The starting design is a nanobody (VHH) modelled against a mostly helical surface of nitrogen regulatory protein P-II from Nitrospirota.

Target sequence: MQMLMIVFRSSLKERVDELLRDCDVRQFTEINEAVGQGQSGPAEGAQFYPGTNTIVLVALDDAHVEKVAQAVQAWCRQVEDHPGWQRPSIRVFAFPCTQIA

Starting nanobody: QWQLVESGGGLVQAGGSLRLSCTASGFDVSLYTMGWYRQTAGNEREWVAFIKLFNKTLYADSVKGRFTISRDNAKNTVYLQMNSLKPEDTAVYYCATLTFFDYPYDSEGLYWGQGTPVTVSS

Predicted complex (target, then binder):
Amino acid sequence: MQMLMIVFRSSLKERVDELLRDCDVRQFTEINEAVGQGQSGPAEGAQFYPGTNTIVLVALDDAHVEKVAQAVQAWCRQVEDHPGWQRPSIRVFAFPCTQIA
Amino acid sequence: QWQLVESGGGLVQAGGSLRLSCTASGFDVSLYTMGWYRQTAGNEREWVAFIKLFNKTLYADSVKGRFTISRDNAKNTVYLQMNSLKPEDTAVYYCATLTFFDYPYDSEGLYWGQGTPVTVSS
Repeated sequence: MQMLMIVFRSSLKERVDELLRDCDVRQFTEINEAVGQGQSGPAEGAQFYPGTNTIVLVALDDAHVEKVAQAVQAWCRQVEDHPGWQRPSIRVFAFPCTQIA
Repeated sequence: QWQLVESGGGLVQAGGSLRLSCTASGFDVSLYTMGWYRQTAGNEREWVAFIKLFNKTLYADSVKGRFTISRDNAKNTVYLQMNSLKPEDTAVYYCATLTFFDYPYDSEGLYWGQGTPVTVSS
């Protein structure tokens, strides 16, 4: 079992919600309006943007974690197919965990 | 550079079956939502079937239970199996590439094939 921590720019919420739905992730904890370092743009001379991140936490078995990983990878590869599309500001971390209660 | 080539259309009697194929080149169908649309003369294209990531499928009510969308990622090909065909299914059928976040009623698609005509006679 692993805890997934998905950190993304709050503007991506609708897309992340669709991704989670397509992965059959229906129960998770969401931390909205997290303060963090701003995002650089795709152009030369990166800049910080004011704004917030959203964090999703969900414990999943290994097979389900792989499903989520495949969905995020598909999104990133779609961006690679389209020069000029901005890379999504999304990070996914997985930690070993045990549910005690 | 991206190309979609449909095949498998033709003339068929009502109650018959056809299998449409859509072979993609220049991109990987497994990364995209792939769909079939159809168009009758003088009308807008209407969506028929979608296949999303993890082979999740959606069907228009008019074809549900009769049509099956599938794909073979090794062949970079999407299929539409059409069973129990009716004269109302007569149309030009188009294969389309959408992002995996797109839904048929919300998008015109990124890329389209040239279409394959299907005629169902009574």

All structures and binding effects here come from computation, not experiment. Numbering is sequential along each chain, without an antibody scheme, and residues are the nanobody's unless marked as the target's.

In CDR1, L31 lies against target A74 and R77, and Y32 hydrogen-bonds to target D81, which framework W2 also touches. In CDR2, L53 and F54 gather around target A71, while K52 and K56 form salt bridges with target D22 and D24, respectively. CDR3 reaches target R15, E18, W75, Q78 and W85. Each design is compared with the working design, the highest ranked up to that point.

## Design 1: D102V

D102, in CDR3, has no steady contact with the target. What does a valine do there?

It ranks higher, and D102V enters the working design. The backbones of V102 and Y103 now hydrogen-bond to target E18. L98 gains a backbone bond to target Q78 and Y111 a bond to target H82, although L31 loses its contacts. Removing a negative charge probably lets the loop settle beside the target glutamate.

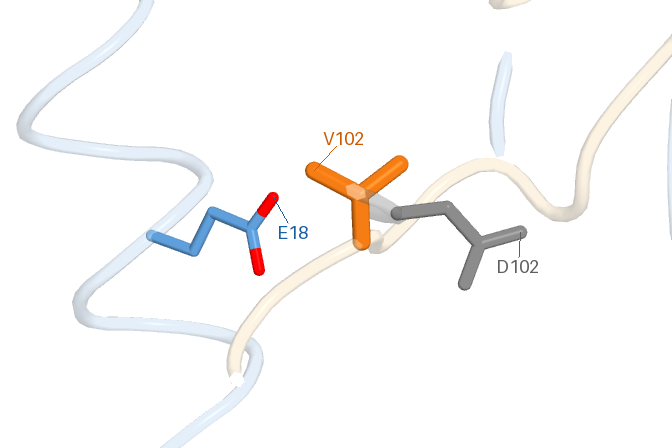
D102V beside target E18, with the old side chain gray, the new one orange and the target blue. Throughout, dashed lines are the polar contacts of just the one model drawn; a bond that most other predictions lack is treated as absent in the text.

## Design 2: F100L+F101Y+V102T+Y103D

F100 touches target L19, A71, A74 and W75, and F101 touches target R15, E18 and W75. V102 and Y103 bond to target E18 through their backbones. What if this whole stretch of CDR3 changes?

The predicted effect is strongly negative. L100 and Y101 still lie against the helices, but T102 and D103 make no steady contact. D103 may be repelled by target E18, though no single mutation can be blamed from this combination.

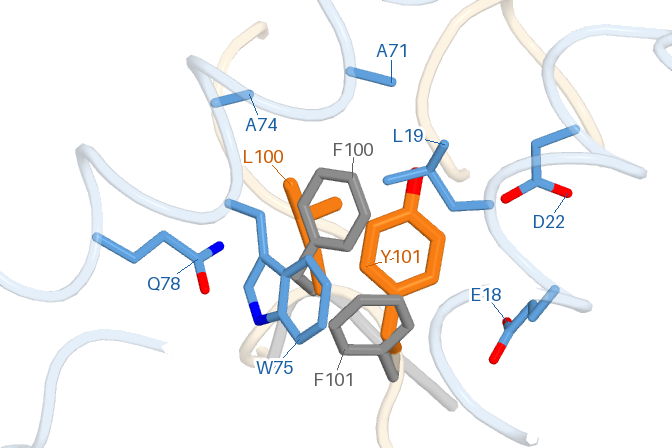
F100L and F101Y among target E18, L19, D22, A71, A74, W75 and Q78.

## Design 3: Y32R

Y32 rests on target Q78 and hydrogen-bonds to target D81. How does arginine compare near that acid?

It ranks far lower. The nanobody cannot be placed reliably, so there are no new contacts to interpret. Perhaps a flexible, charged chain cannot replace a flat ring that both packs and holds a hydrogen-bonding group in position.

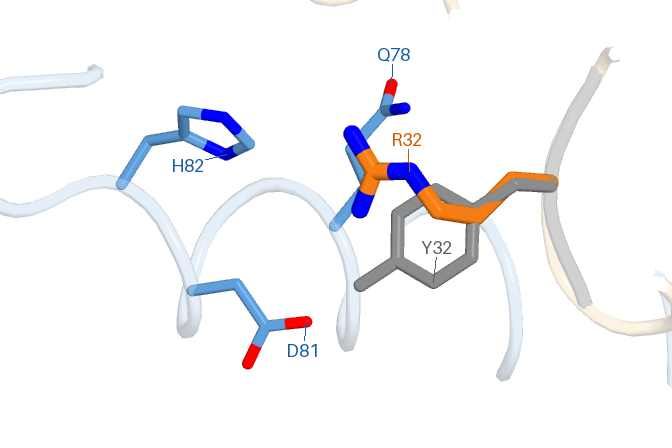
Y32R overlaid on the working design's pose, near target Q78, D81 and H82.

## Design 4: T99E

T99, in CDR3, only grazes target Q78 and W85. What comes of a longer, acidic side chain?

The ranking is essentially unchanged, and the working design keeps threonine. E99 lies against target W85, but that added contact apparently brings little net benefit.

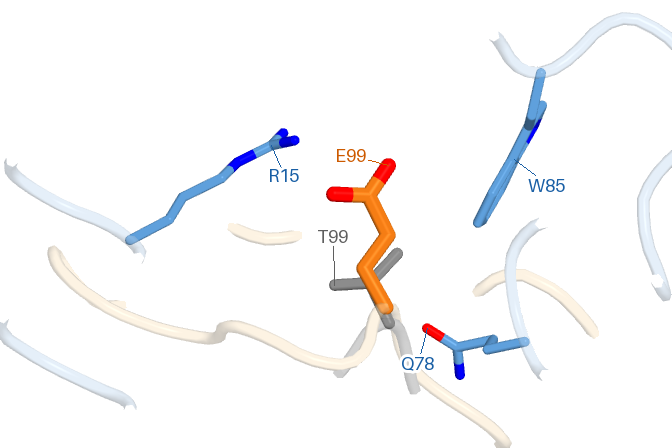
T99E with target R15, Q78 and W85.

## Design 5: T99V

Valine matches threonine's shape, with a methyl replacing the hydroxyl. How does it fare in the same loose contact with target Q78 and W85?

This mutation is expected to hurt. V99 merely brushes target R15, Q78 and W85, while V102 and Y103 lose their backbone bonds to target E18. Since threonine and glutamate both serve, a polar side chain here may support the loop's shape.

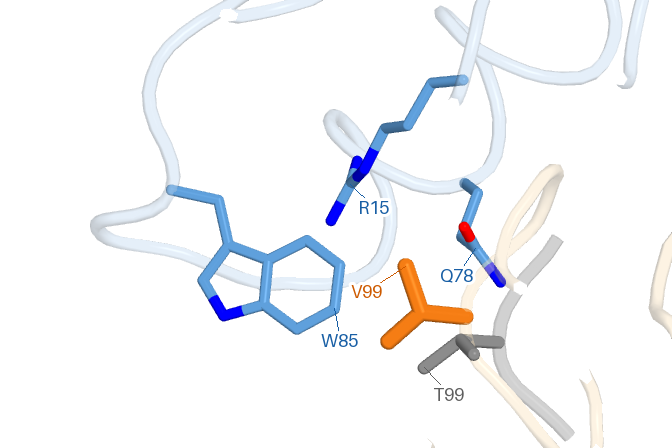
T99V with target R15, Q78 and W85.

## Design 6: Y103K

Y103 holds target E18 through its backbone. What happens when its side chain carries a positive charge?

The change is computed to be unfavorable. K103 forms salt bridges with target E14 and E18, but F100 leaves target A74 and W75, and L98 loses its bond to target Q78. Exposed ion pairs compete with water, and these probably fail to repay the contacts lost elsewhere.

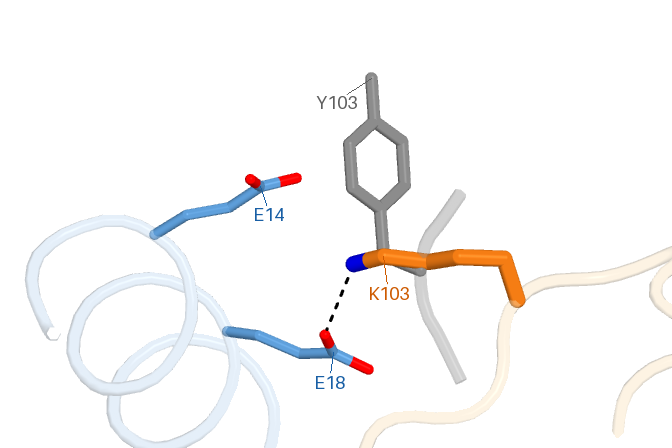
Y103K near target E14 and E18.

## Design 7: F54R

F54, in CDR2, sits against target C23, K67, Q70 and A71. What is the effect of trading its ring for arginine?

The design ranks much lower and has no dependable modelled pose. The site probably favors a nonpolar ring, and a positive charge would also lie close to target K67.

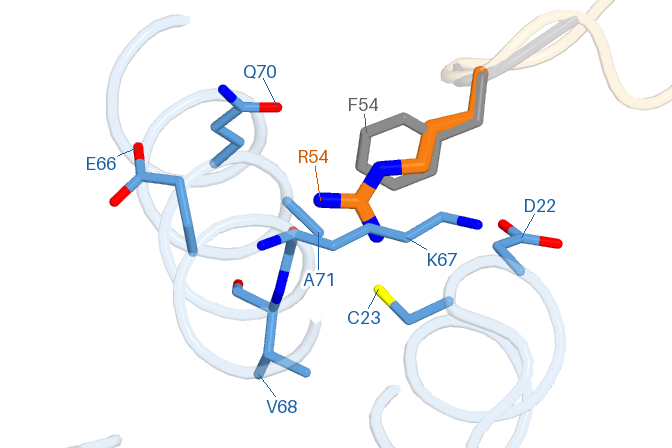
F54R overlaid on the working design's pose, among target D22, C23, E66, K67, V68, Q70 and A71.

## Design 8: K52R+Y103Q+L110T+Y111L

K52 pairs with target E18 and D22, and the Y103 backbone bonds to target E18. Farther along CDR3, L110 touches target W85 and Y111 hydrogen-bonds to target H82. How do these four mutations add up?

Together they are expected to hurt badly. R52 keeps only the bridge to target D22, Q103 just skims target R15, and neither T110 nor L111 holds a steady contact. V102 also loses its bond to target E18. Loosening at both ends of the site is a plausible cause, with each mutation's share unknown.

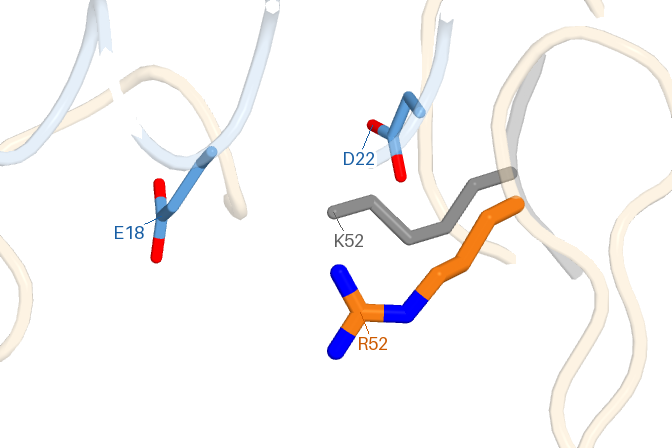
K52R beside target E18 and D22.

## Design 9: F100L

The working design still carries only D102V. Its F100 touches target L19, A71, A74 and W75, with a backbone bond to target Q78. What does leucine do on its own?

The predicted effect is positive, and F100L is kept. L100 fits against target A74, W75 and Q78 and retains the backbone bond. L31 regains target R77 and Q78, and Y32 meets target H82, although L98 and Y111 lose their hydrogen bonds. The smaller side chain may let CDR1 sit closer. Design 2's drop therefore probably comes from its other mutations or their combination.

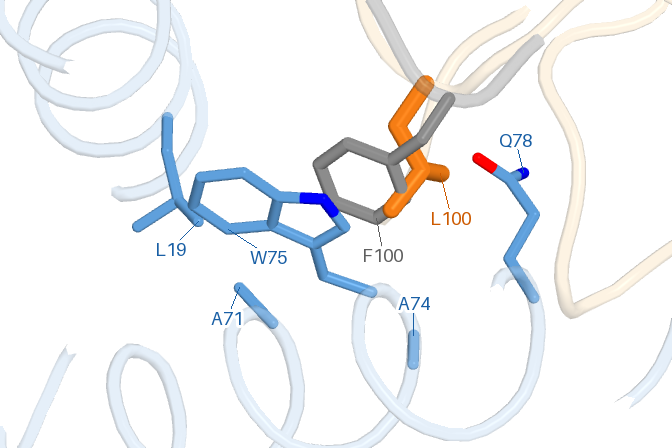
F100L among target L19, A71, A74, W75 and Q78.

## Design 10: L31I

L31 now touches target R77 and makes a backbone bond to target Q78. Does it matter where its side chain branches?

Isoleucine ranks higher and joins the working design. I31 keeps the bond and lies against target A74, R77 and Q78, while D28 gains a salt bridge with target R77. Branching nearer the backbone seems to fit this face of the helix better.

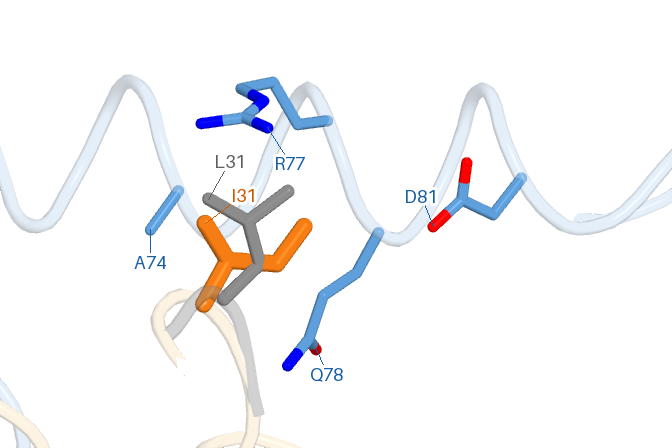
L31I with target A74, R77, Q78 and D81.

## Design 11: F54Y

F54 is surrounded by target D22, C23, K67, Q70 and A71. What follows from adding a hydroxyl to its ring?

The mutation is computed to be highly unfavorable, and no trustworthy pose emerges. The hydroxyl may lack room or a hydrogen-bonding partner. Taken with F54R, this suggests a snug site that prefers a nonpolar occupant.

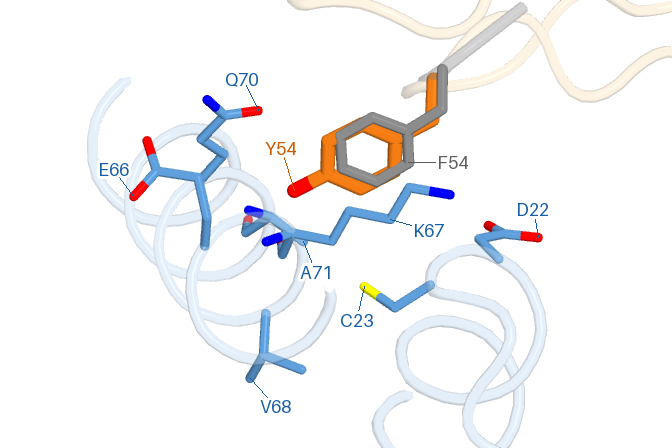
F54Y overlaid on the working design's pose, among target D22, C23, E66, K67, V68, Q70 and A71.

## Design 12: Y103N

Y103 still makes its backbone bond to target E18. How does a small, neutral asparagine compare?

It ranks about the same, so tyrosine stays. N103 has no steady target contact, which suggests that neither the ring nor this particular bond is essential.

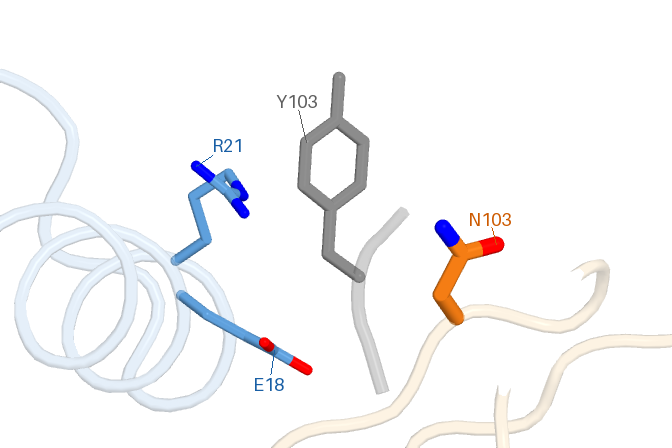
Y103N near target E18 and R21.

## Design 13: V29I

V29 lies in CDR1 without steadily touching the target. What does an extra carbon do?

The predicted effect is neutral, and valine remains. I29 makes no steady contact either, so the added bulk probably has nothing on the target to act on.

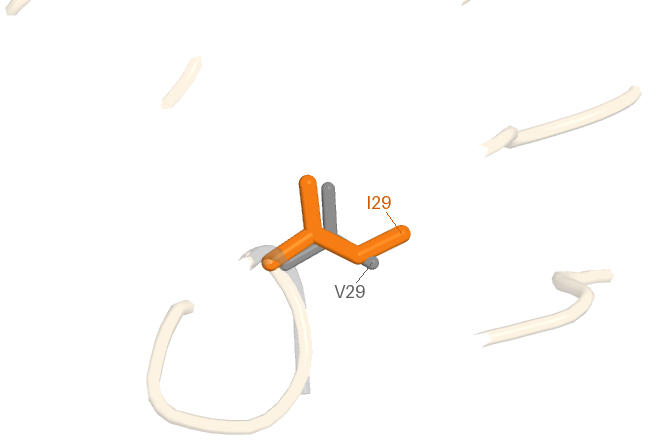
V29I, with no target residue close enough to draw.

## Design 14: Y103W

Y103 meets target E18 by way of its backbone. What if its ring grows larger?

The ranking hardly moves, and the mutation is not kept. W103 makes the same backbone bond, and the bigger ring appears to add nothing.

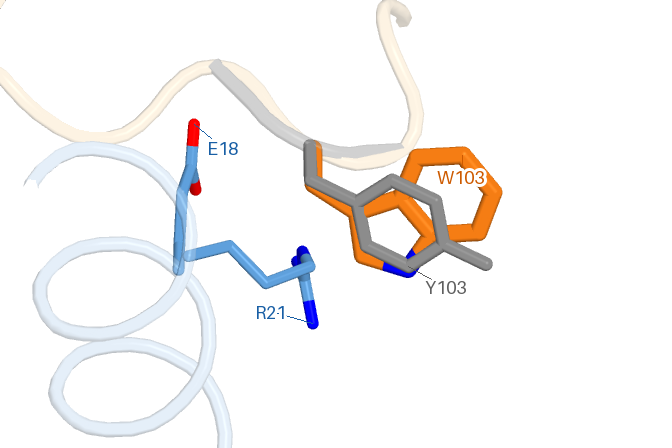
Y103W near target E18 and R21.

## Design 15: Y32F+T99E+Y103N+E108R

Y32 touches target Q78 and H82 and bonds to target D81. T99 now rests on target W85, Y103 bonds to target E18, and E108 in CDR3 has no steady contact. What results from changing all four?

The combination ranks lower. F32 keeps its packing but cannot bond to target D81. E99 gains a salt bridge with target R15, N103 grazes target E18, and R108 finds no steady partner. Because T99E and Y103N are each neutral alone, suspicion falls on the missing hydroxyl or the charge reversal at 108, though neither is isolated.

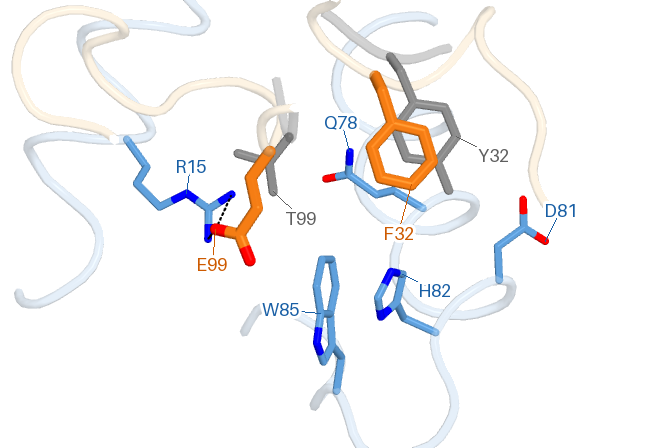
Y32F and T99E with target R15, Q78, D81, H82 and W85.

## Design 16: T99E+Y103N+Y105R+G109P

Again T99 starts on target W85 and Y103 on target E18, while Y105 and G109 in CDR3 have no steady contact. What results from this set?

It is expected to help, and all four mutations are kept. E99 lies against target R15 and W85 and forms a salt bridge with the arginine. L100 gains a backbone bond to target R15, V102 trades its bond to target E18 for packing against target R15, and F101 reaches target A71. N103 only brushes target E18, and R105 and P109 have no steady contact.

Design 15 has the same salt bridge and new backbone bond, so those contacts do not explain the gain. Proline may stiffen the loop, or R105 may suit the target's acidic patch from a distance, but no mutation can be credited alone.

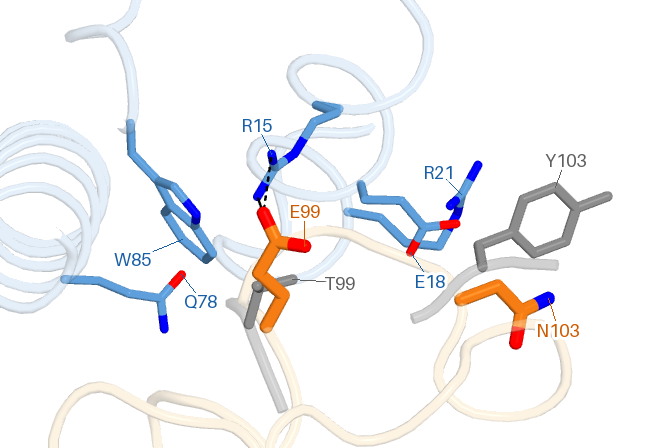
T99E and Y103N with target R15, E18, R21, Q78 and W85.

## What the target favors

Design 16 is the best overall. It carries L31I+T99E+F100L+D102V+Y103N+Y105R+G109P, ranks far higher than the start, and has a confidently predicted interface.

Its sequence: QWQLVESGGGLVQAGGSLRLSCTASGFDVSIYTMGWYRQTAGNEREWVAFIKLFNKTLYADSVKGRFTISRDNAKNTVYLQMNSLKPEDTAVYYCATLELFVNPRDSEPLYWGQGTPVTVSS

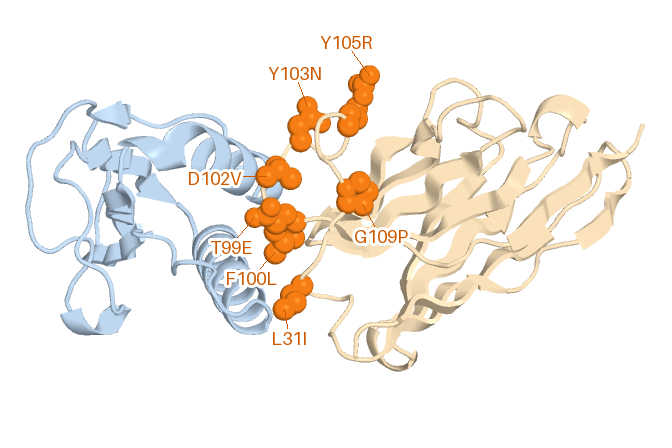
The final complex, with the target pale blue, the nanobody pale orange and the side chains that differ from the start as orange spheres.

The predictions favor closely fitted nonpolar side chains along the target helix running through A71, A74 and Q78: phenylalanine at 54, isoleucine at 31 and leucine at 100, accompanied by L53 and F101. They favor tyrosine at 32, where it can both pack and bond to target D81, and valine over aspartate at 102, near target E18.

Around this core, the modelled interface pairs K52 and K56 with target E18, D22 and D24, and E99 with target R15, while W2 covers target H82 and L110 covers target W85. Position 99 does best with a polar residue, and 103 accepts tyrosine, tryptophan or asparagine.

The predictions argue against arginine at 32, arginine or tyrosine at 54, valine at 99 and lysine at 103. On this surface, they favor preserving the central packing over adding a salt bridge at its expense.